Interviewer: The target is a bacterial cupin type-2 domain-containing protein: MALQFFQGYFTSLSEVMDDVKRNATWPTTFVSPPSPGLEPHWHADEVHAYIMEGETDFLDVDSGIRTPVSAGDKVVVPARTLHAEGAVKDKVVYILALPEALAPDDFLKMQEPGALQ

The starting binder is a nanobody, numbered sequentially rather than by an antibody scheme: QVQLVESGGGLVQAGGSLRLSCAASGRISSNYWMGWYRQAPGKQRELVAAILGGWMKMYGDFVKGRFTISRGNAKNTVYLQMNSLSVEDTAVYYCAAWLRFQYSGNGGLSEDDGYWGQGTQVTVSS

Computed backbone of the complex, before any changes:
Amino acid sequence: MALQFFQGYFTSLSEVMDDVKRNATWPTTFVSPPSPGLEPHWHADEVHAYIMEGETDFLDVDSGIRTPVSAGDKVVVPARTLHAEGAVKDKVVYILALPEALAPDDFLKMQEPGALQ
Amino acid sequence: QVQLVESGGGLVQAGGSLRLSCAASGRISSNYWMGWYRQAPGKQRELVAAILGGWMKMYGDFVKGRFTISRGNAKNTVYLQMNSLSVEDTAVYYCAAWLRFQYSGNGGLSEDDGYWGQGTQVTVSS
Repeated sequence: MALQFFQGYFTSLSEVMDDVKRNATWPTTFVSPPSPGLEPHWHADEVHAYIMEGETDFLDVDSGIRTPVSAGDKVVVPARTLHAEGAVKDKVVYILALPEALAPDDFLKMQEPGALQ
Repeated sequence: QVQLVESGGGLVQAGGSLRLSCAASGRISSNYWMGWYRQAPGKQRELVAAILGGWMKMYGDFVKGRFTISRGNAKNTVYLQMNSLSVEDTAVYYCAAWLRFQYSGNGGLSEDDGYWGQGTQVTVSS
């Protein structure tokens, strides 16, 4: 499965929340401080990522392609799909929408590549 | 309340090595990054290294493979092995633990809700 990128997908919070409702997902605000980028990992759930502020890139591990993203873009990370977020110079503010509300210990668990079977 | 206690800092010659340790007084959730920031006089605090979930690691760009972060057997301790030190590495090194996502209703960044050690001085002489 591959990452899906939607450039210029929204211009307001209202449009994001409409999309969240349309997809029947549960939204959470996630702020990334400056970061050198993450190692490849996967999640058990499909993640809908709305870039509210800032810029970064996402690596699709299978294709080897890094795609730049910035405010107004959406990324869909399918369940069990190896990916890596790139460097963050200042900060990135996301809304991350998952199939259901999860307890903090279960939210967005980063699973290592070797556990994907 | 959790306290972070650093040890292992000191004076070392350029090219030398140091190993920093940080012990937490209690359990730190697997949702917390645990690691190290540093700050030299007149500079902003910058990420050195962090570990999440016992396996996910990140390093500041200046590290360039010279430092290695690891977590101890008891999971309450992190270590920073610092090799090939240069004078530019002179700084106060702070152990920190911070939540990887934000719960705050006030809109603050997650690092504001984290735990910080008192800092340990690392001085690299030429």

Where does it sit?

Designer: Its CDR2 lies against two target loop segments, P36 to H41 and M110 to E112. CDR1 reaches the target's helical P104 and D105, while CDR3 meets target P104, F107, L108 and the strand residues F30 and V31. These structures and all the outcomes are predictions, with no measurements behind them.

Interviewer: If N31F/W55H/M56Y is the only change, does binding stay the same?

Designer: No, predicted binding falls sharply. Originally, binder N31 hydrogen-bonds to the target's P104 backbone, while W55 and M56 cover target H41 and M110. The mutations remove an amide, shrink a ring and add bulk beside it. No reliable pose emerges to show which matters most.

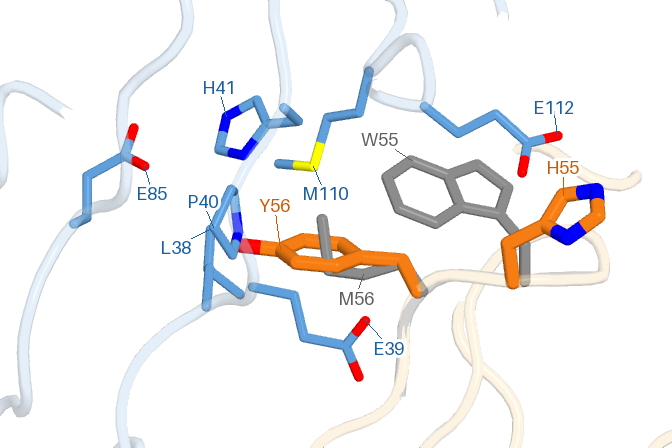
W55H/M56Y is laid onto the earlier pose near target E39, H41 and M110, with old side chains gray, new ones orange and target residues blue. Here and below, any dashes link polar atoms that lie close in one sampled model; the text follows the consensus of the predictions, so the two can differ.

Interviewer: Is binding gained or reduced with M56H/Y103W?

Designer: Greatly reduced, in the prediction. Binder M56 lies against target L38, E39, H41 and M110, and binder Y103 against target P104. A polar histidine may fit less well than flexible methionine, but the new pose is too uncertain to tell.

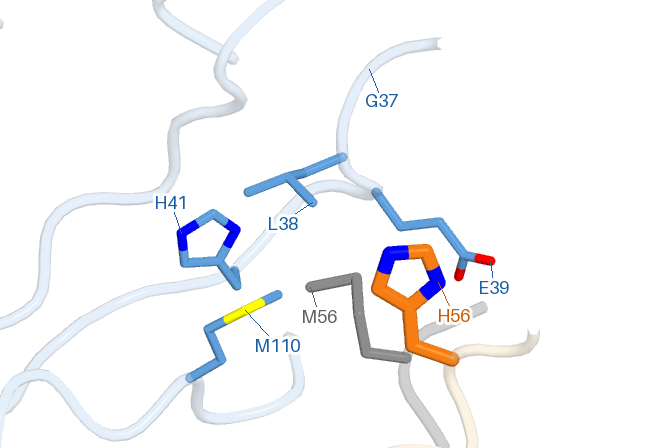
M56H is shown with target L38, E39, H41 and M110.

Interviewer: Does W55H/F101M/Y103I weaken or strengthen binding?

Designer: It weakens predicted binding severely, leaving no dependable pose. Binder W55 normally spans target H41 and M110 through P113, while F101 meets target F30, P104 and F107. Losing aromatic surface in both CDR2 and CDR3 is a plausible cause.

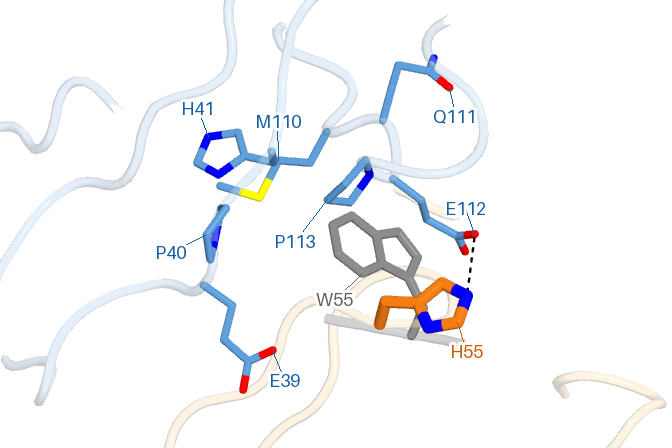
W55H is shown with target H41 and M110 through P113.

Interviewer: Would you call M58E/R100L a stronger or weaker binder?

Designer: Much weaker, as modelled, and its placement is unresolved. Binder M58 rests on target P36, a nonpolar ring that offers glutamate's charge no partner. Leucine also cannot reproduce binder R100's side-chain hydrogen bond to the target's L108 backbone. Either mutation could be responsible.

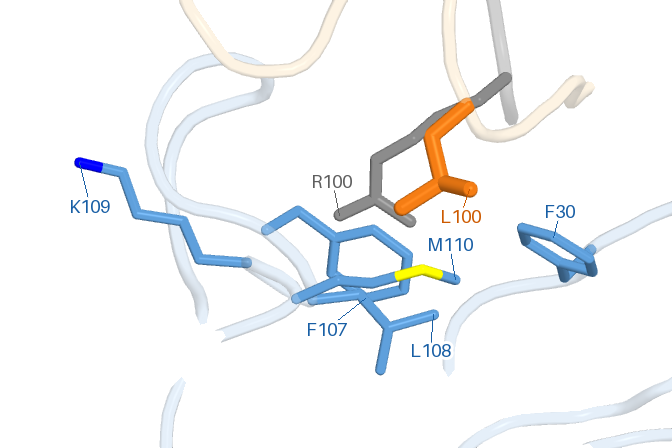
R100L is shown with target F30, F107 and L108.

Interviewer: With only F101Y/L109F/S110T changed, does binding remain the same?

Designer: Yes, it is predicted to stay about level. Binder Y101 keeps the ring contacts and adds a hydrogen bond to the target's P104 backbone. Binder position 109 loses target V31, and 110 has no lasting contact either way. Gain and loss may cancel.

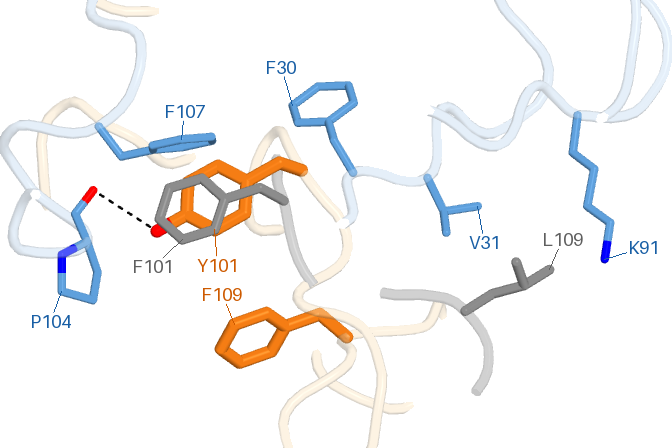
F101Y/L109F is shown with target F30, V31, P104 and F107.

Interviewer: Does M56Y/R100N bring a gain or a reduction?

Designer: A predicted reduction. Binder Y56 hydrogen-bonds to the target's E39 backbone but gives up L38 and H41, while N100 still bonds to target L108. The nanobody shifts, gaining contacts around target K109 and P104 as its W33, L47 and M58 leave target L38 and P36. The new bonds apparently don't repay the lost packing.

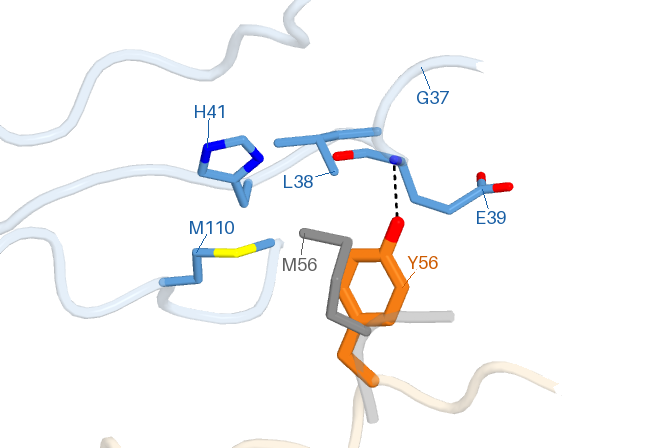
M56Y is shown with target L38, E39, H41 and M110.

Interviewer: Does Y103K/E111L strengthen binding or weaken it?

Designer: Neither; computed binding is roughly steady. Lysine drops the tyrosine's contact with target P104, suggesting that contact is dispensable, and binder position 111 has no lasting contact before or after. The starting sequence remains the working design.

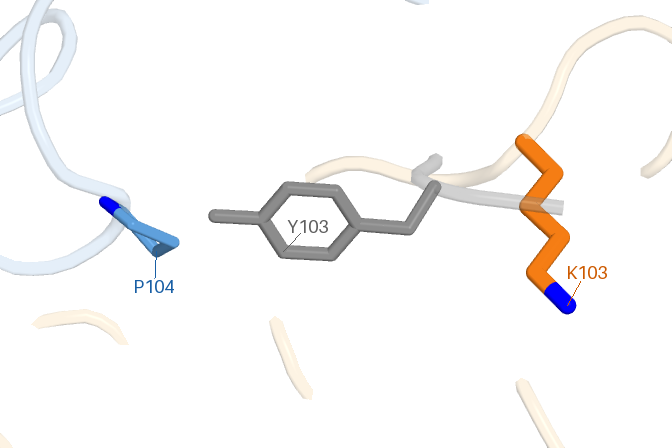
Y103K is shown with target P104.

Interviewer: Does Q102G/Y103F/G114S make a stronger or weaker binder?

Designer: Stronger, by prediction, and it becomes the working design. Binder Q102 only grazes target T29 and V31, whereas G102 forms a backbone-to-backbone hydrogen bond with V31. The ring at binder 103 moves from target P104 to T28 and T29, and S114 makes no stable contact. Glycine may let CDR3 settle along the strand, though no mutation is isolated.

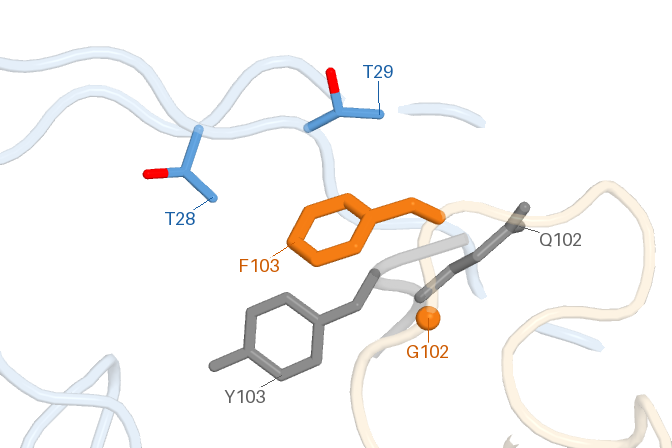
Q102G/Y103F is shown with target T28 and T29, the old binder laid onto the new pose.

Interviewer: If N31M/R100V is the only difference from that design, is binding unchanged?

Designer: No, it is expected to decrease. Binder N31 hydrogen-bonds to target P104 and D105, and R100 to the target backbone at F107 and L108. The nonpolar replacements lose those bonds, which may explain the decline: M31 leans on target D105 and K109, and V100 just brushes target F30 and M110.

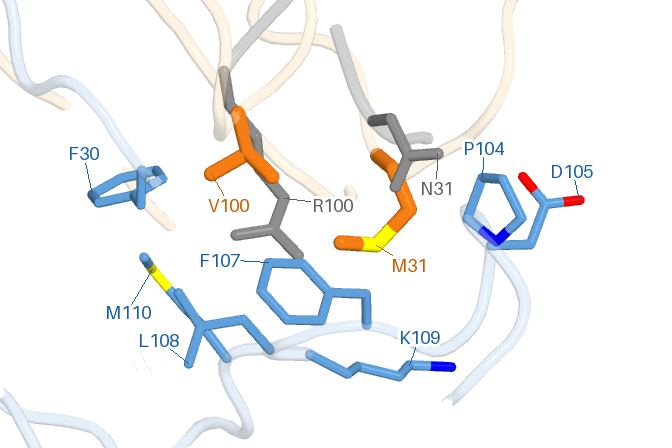
N31M/R100V is shown with target F30, P104, D105 and F107 through M110.

Interviewer: Is binding gained or reduced with W55I/S104W?

Designer: Heavily reduced, as computed, with no trustworthy pose. Isoleucine probably cannot cover target H41 and M110 through P113 as the flat tryptophan does. Binder S104 only skims target V31, but extra bulk there could also interfere.

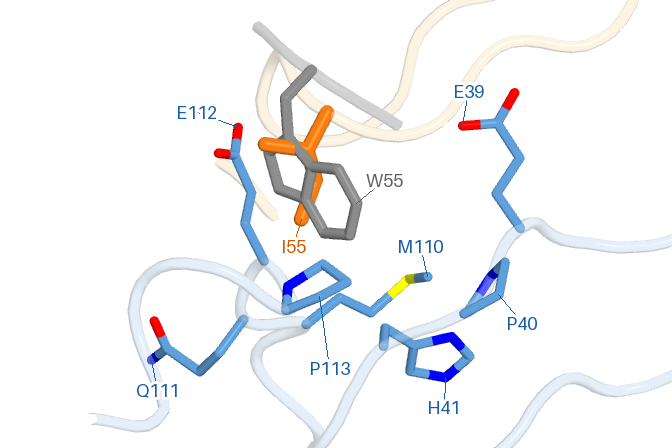
W55I is shown with target H41 and M110 through P113.

Interviewer: Does L99P/F103G weaken or strengthen the interaction?

Designer: Neither; the prediction is about steady, so the working design stays. Binder position 99 has no persistent contact either way. Glycine gives up target T28 and T29, while binder R100 loses its bond to target F107 and F101 leaves target P104. The contacts don't explain why this costs so little.

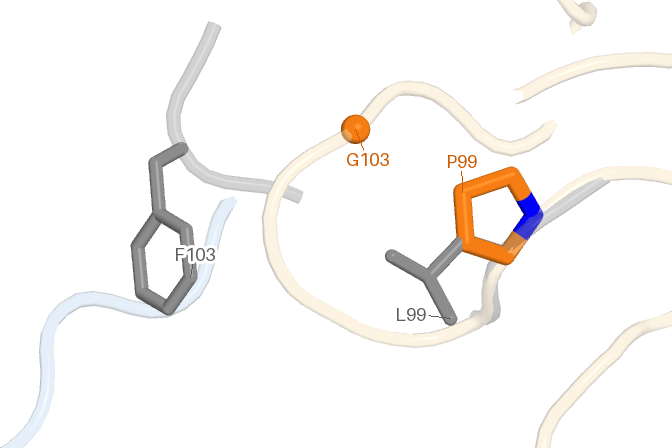
L99P/F103G is shown with the old binder laid onto the new pose and no target residue close enough to draw.

Interviewer: Would W33L/R100T be a stronger or weaker binder?

Designer: Far weaker, the prediction says. The smaller binder L33 no longer reaches target L38, and M58 leaves target P36. Binder T100 trades hydrogen bonds to target F107 and L108 for contact with F30. New CDR1 bonds, including a salt bridge from R27 to target D105, apparently cannot compensate.

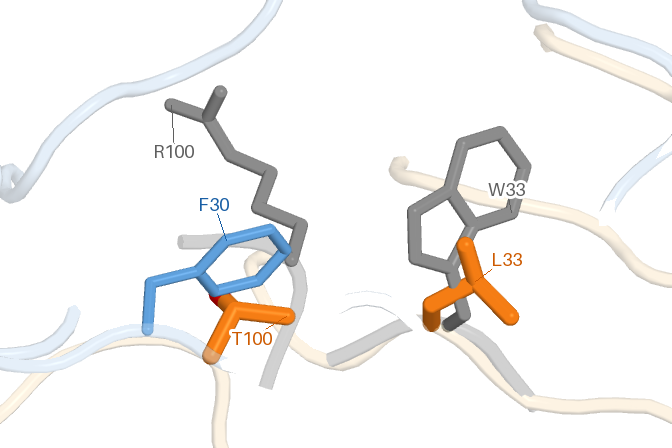
W33L/R100T is shown with target F30, the old binder laid onto the new pose.

Interviewer: With G54S/Y59L as the only change, does binding hold level?

Designer: No, predicted binding increases, and both mutations join the working design. Binder S54 makes no sustained contact, and position 59 only grazes target P36 before and after. Nearby, binder M58 gains target L38. A subtle adjustment of CDR2 is possible, but direct contacts don't explain the gain.

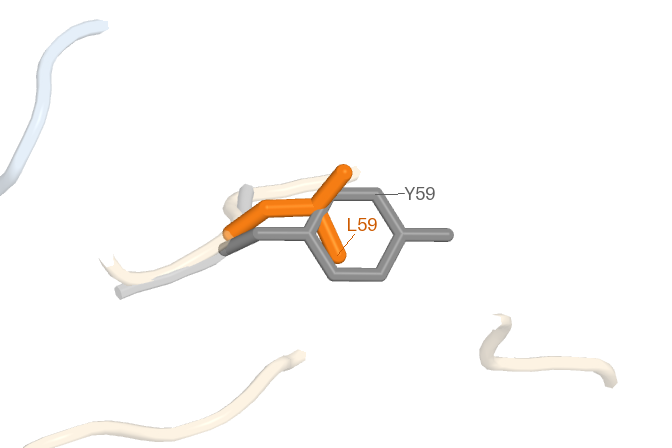
Y59L is shown with no target residue close enough to draw.

Interviewer: Is there a gain or a reduction with W55Y/K57Y?

Designer: A large predicted reduction, without a settled pose. Binder K57 has only a glancing contact with target E39, whereas W55 lies broadly across target H41 and M110 through P113. A smaller aromatic ring may not suffice, although K57Y could contribute.

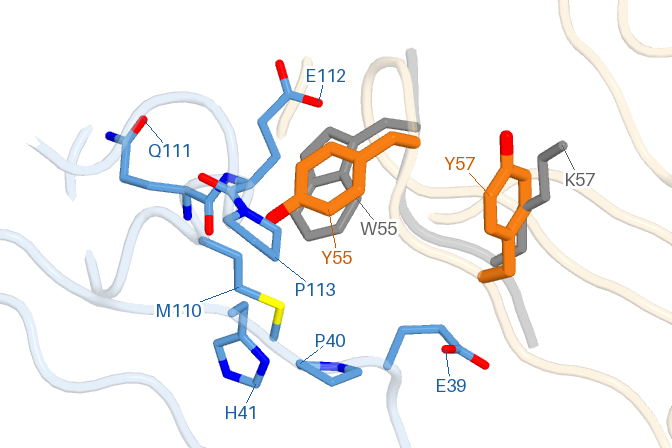
W55Y/K57Y is shown with target E39, H41 and M110 through P113.

Interviewer: Does R100A/G108F weaken or strengthen binding?

Designer: It strengthens modelled binding and becomes the working design. Alanine gives up the bonds to target F107 and L108, and binder F108 only brushes target P34. Binder G102 loses its bond to target V31, and F101 leaves target P104. Meanwhile, binder S29 regains its bond to target D105, and N31 switches a hydrogen bond from D105 to the target's F107 backbone. Removing arginine may give CDR1 room, but the contacts don't clearly account for the improvement.

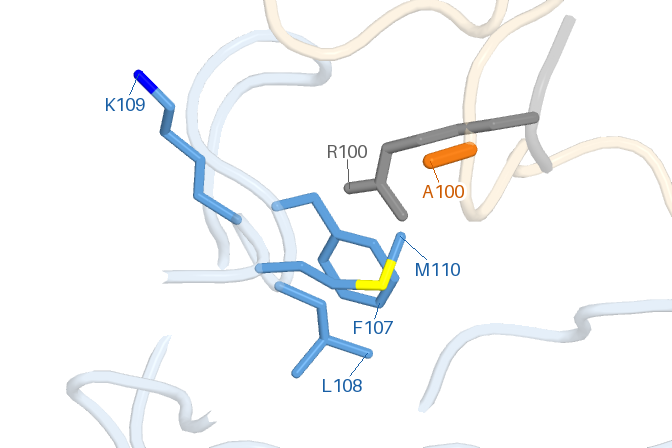
R100A is shown with target F107 through M110.

Interviewer: Is W55K/G107M a stronger or weaker binder?

Designer: Much weaker, as predicted. Lysine replaces tryptophan's broad packing with faint contacts to target E39 and E112, and binder M107 hardly reaches target P33. The pose moves, and despite new contacts elsewhere, CDR1 loses its bonds to target P104 and D105. A positive charge near glutamates seems a poor substitute for the ring.

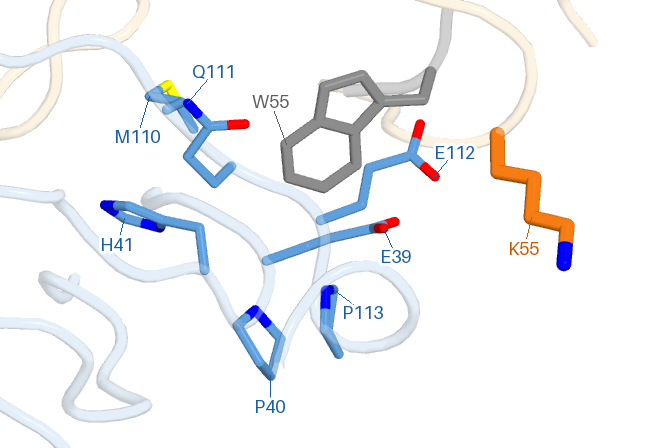
W55K is shown with target E39, H41, M110 and E112.

Interviewer: If F103M/G105P is the only difference, does binding remain the same?

Designer: Yes, approximately, in the prediction, and neither mutation is kept. Binder M103 retains target T28 but loses P104, while binder P105 stays marginal beside target V31. This stretch of CDR3 appears tolerant.

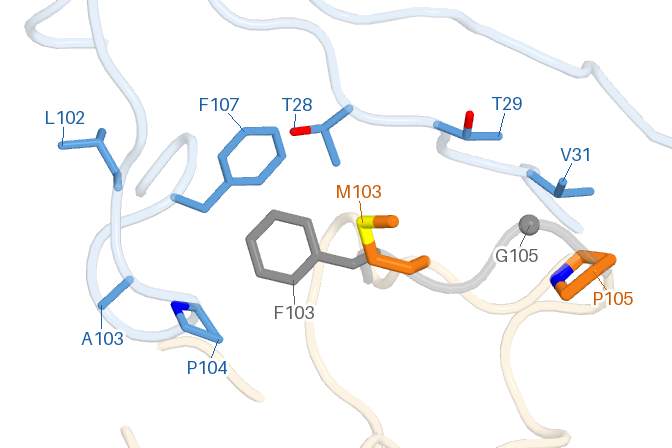
F103M/G105P is shown with target T28, T29, V31 and P104.

Interviewer: Which design comes out best overall?

Designer: The one carrying G54S/Y59L/R100A/Q102G/Y103F/G108F/G114S, with a confidently modelled interface and far better predicted binding than the start: QVQLVESGGGLVQAGGSLRLSCAASGRISSNYWMGWYRQAPGKQRELVAAILGSWMKMLGDFVKGRFTISRGNAKNTVYLQMNSLSVEDTAVYYCAAWLAFGFSGNGFLSEDDSYWGQGTQVTVSS

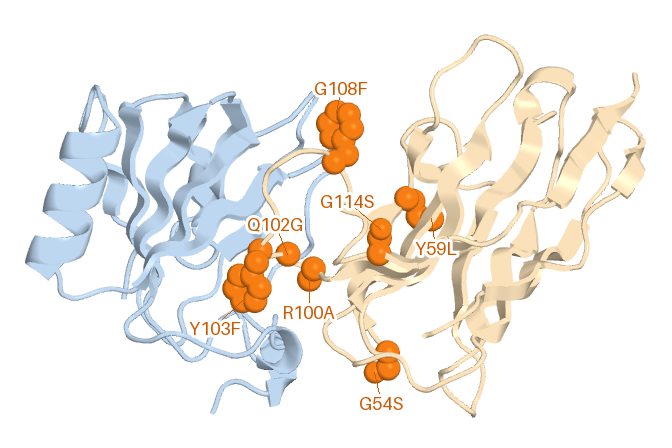
The final complex shows the target in pale blue, the binder in pale orange and side chains that differ from the start as orange spheres.

Interviewer: What does this target want from a binder?

Designer: The predictions favor broad nonpolar packing edged by hydrogen bonds. Binder W55 supplies a large, flat ring against target H41 and M110 through P113. Hydrophobic W33, L47, L52, M56 and M58 cover target P36, L38 and M110, while aromatic F101 meets target F30, H43, F107, L108 and M110. Small, polar S29 and N31 bond to target D105 and the nearby backbone.

In CDR3, the favored design has alanine at 100 and glycine at 102, while 103 accepts varied side chains. The predictions argue against replacing binder W55, shrinking W33, putting rings at 56 or a negative charge at 58, and making 31 nonpolar. Because the mutations always come in groups, each preference is an inference, and keeping W55 has the most consistent support.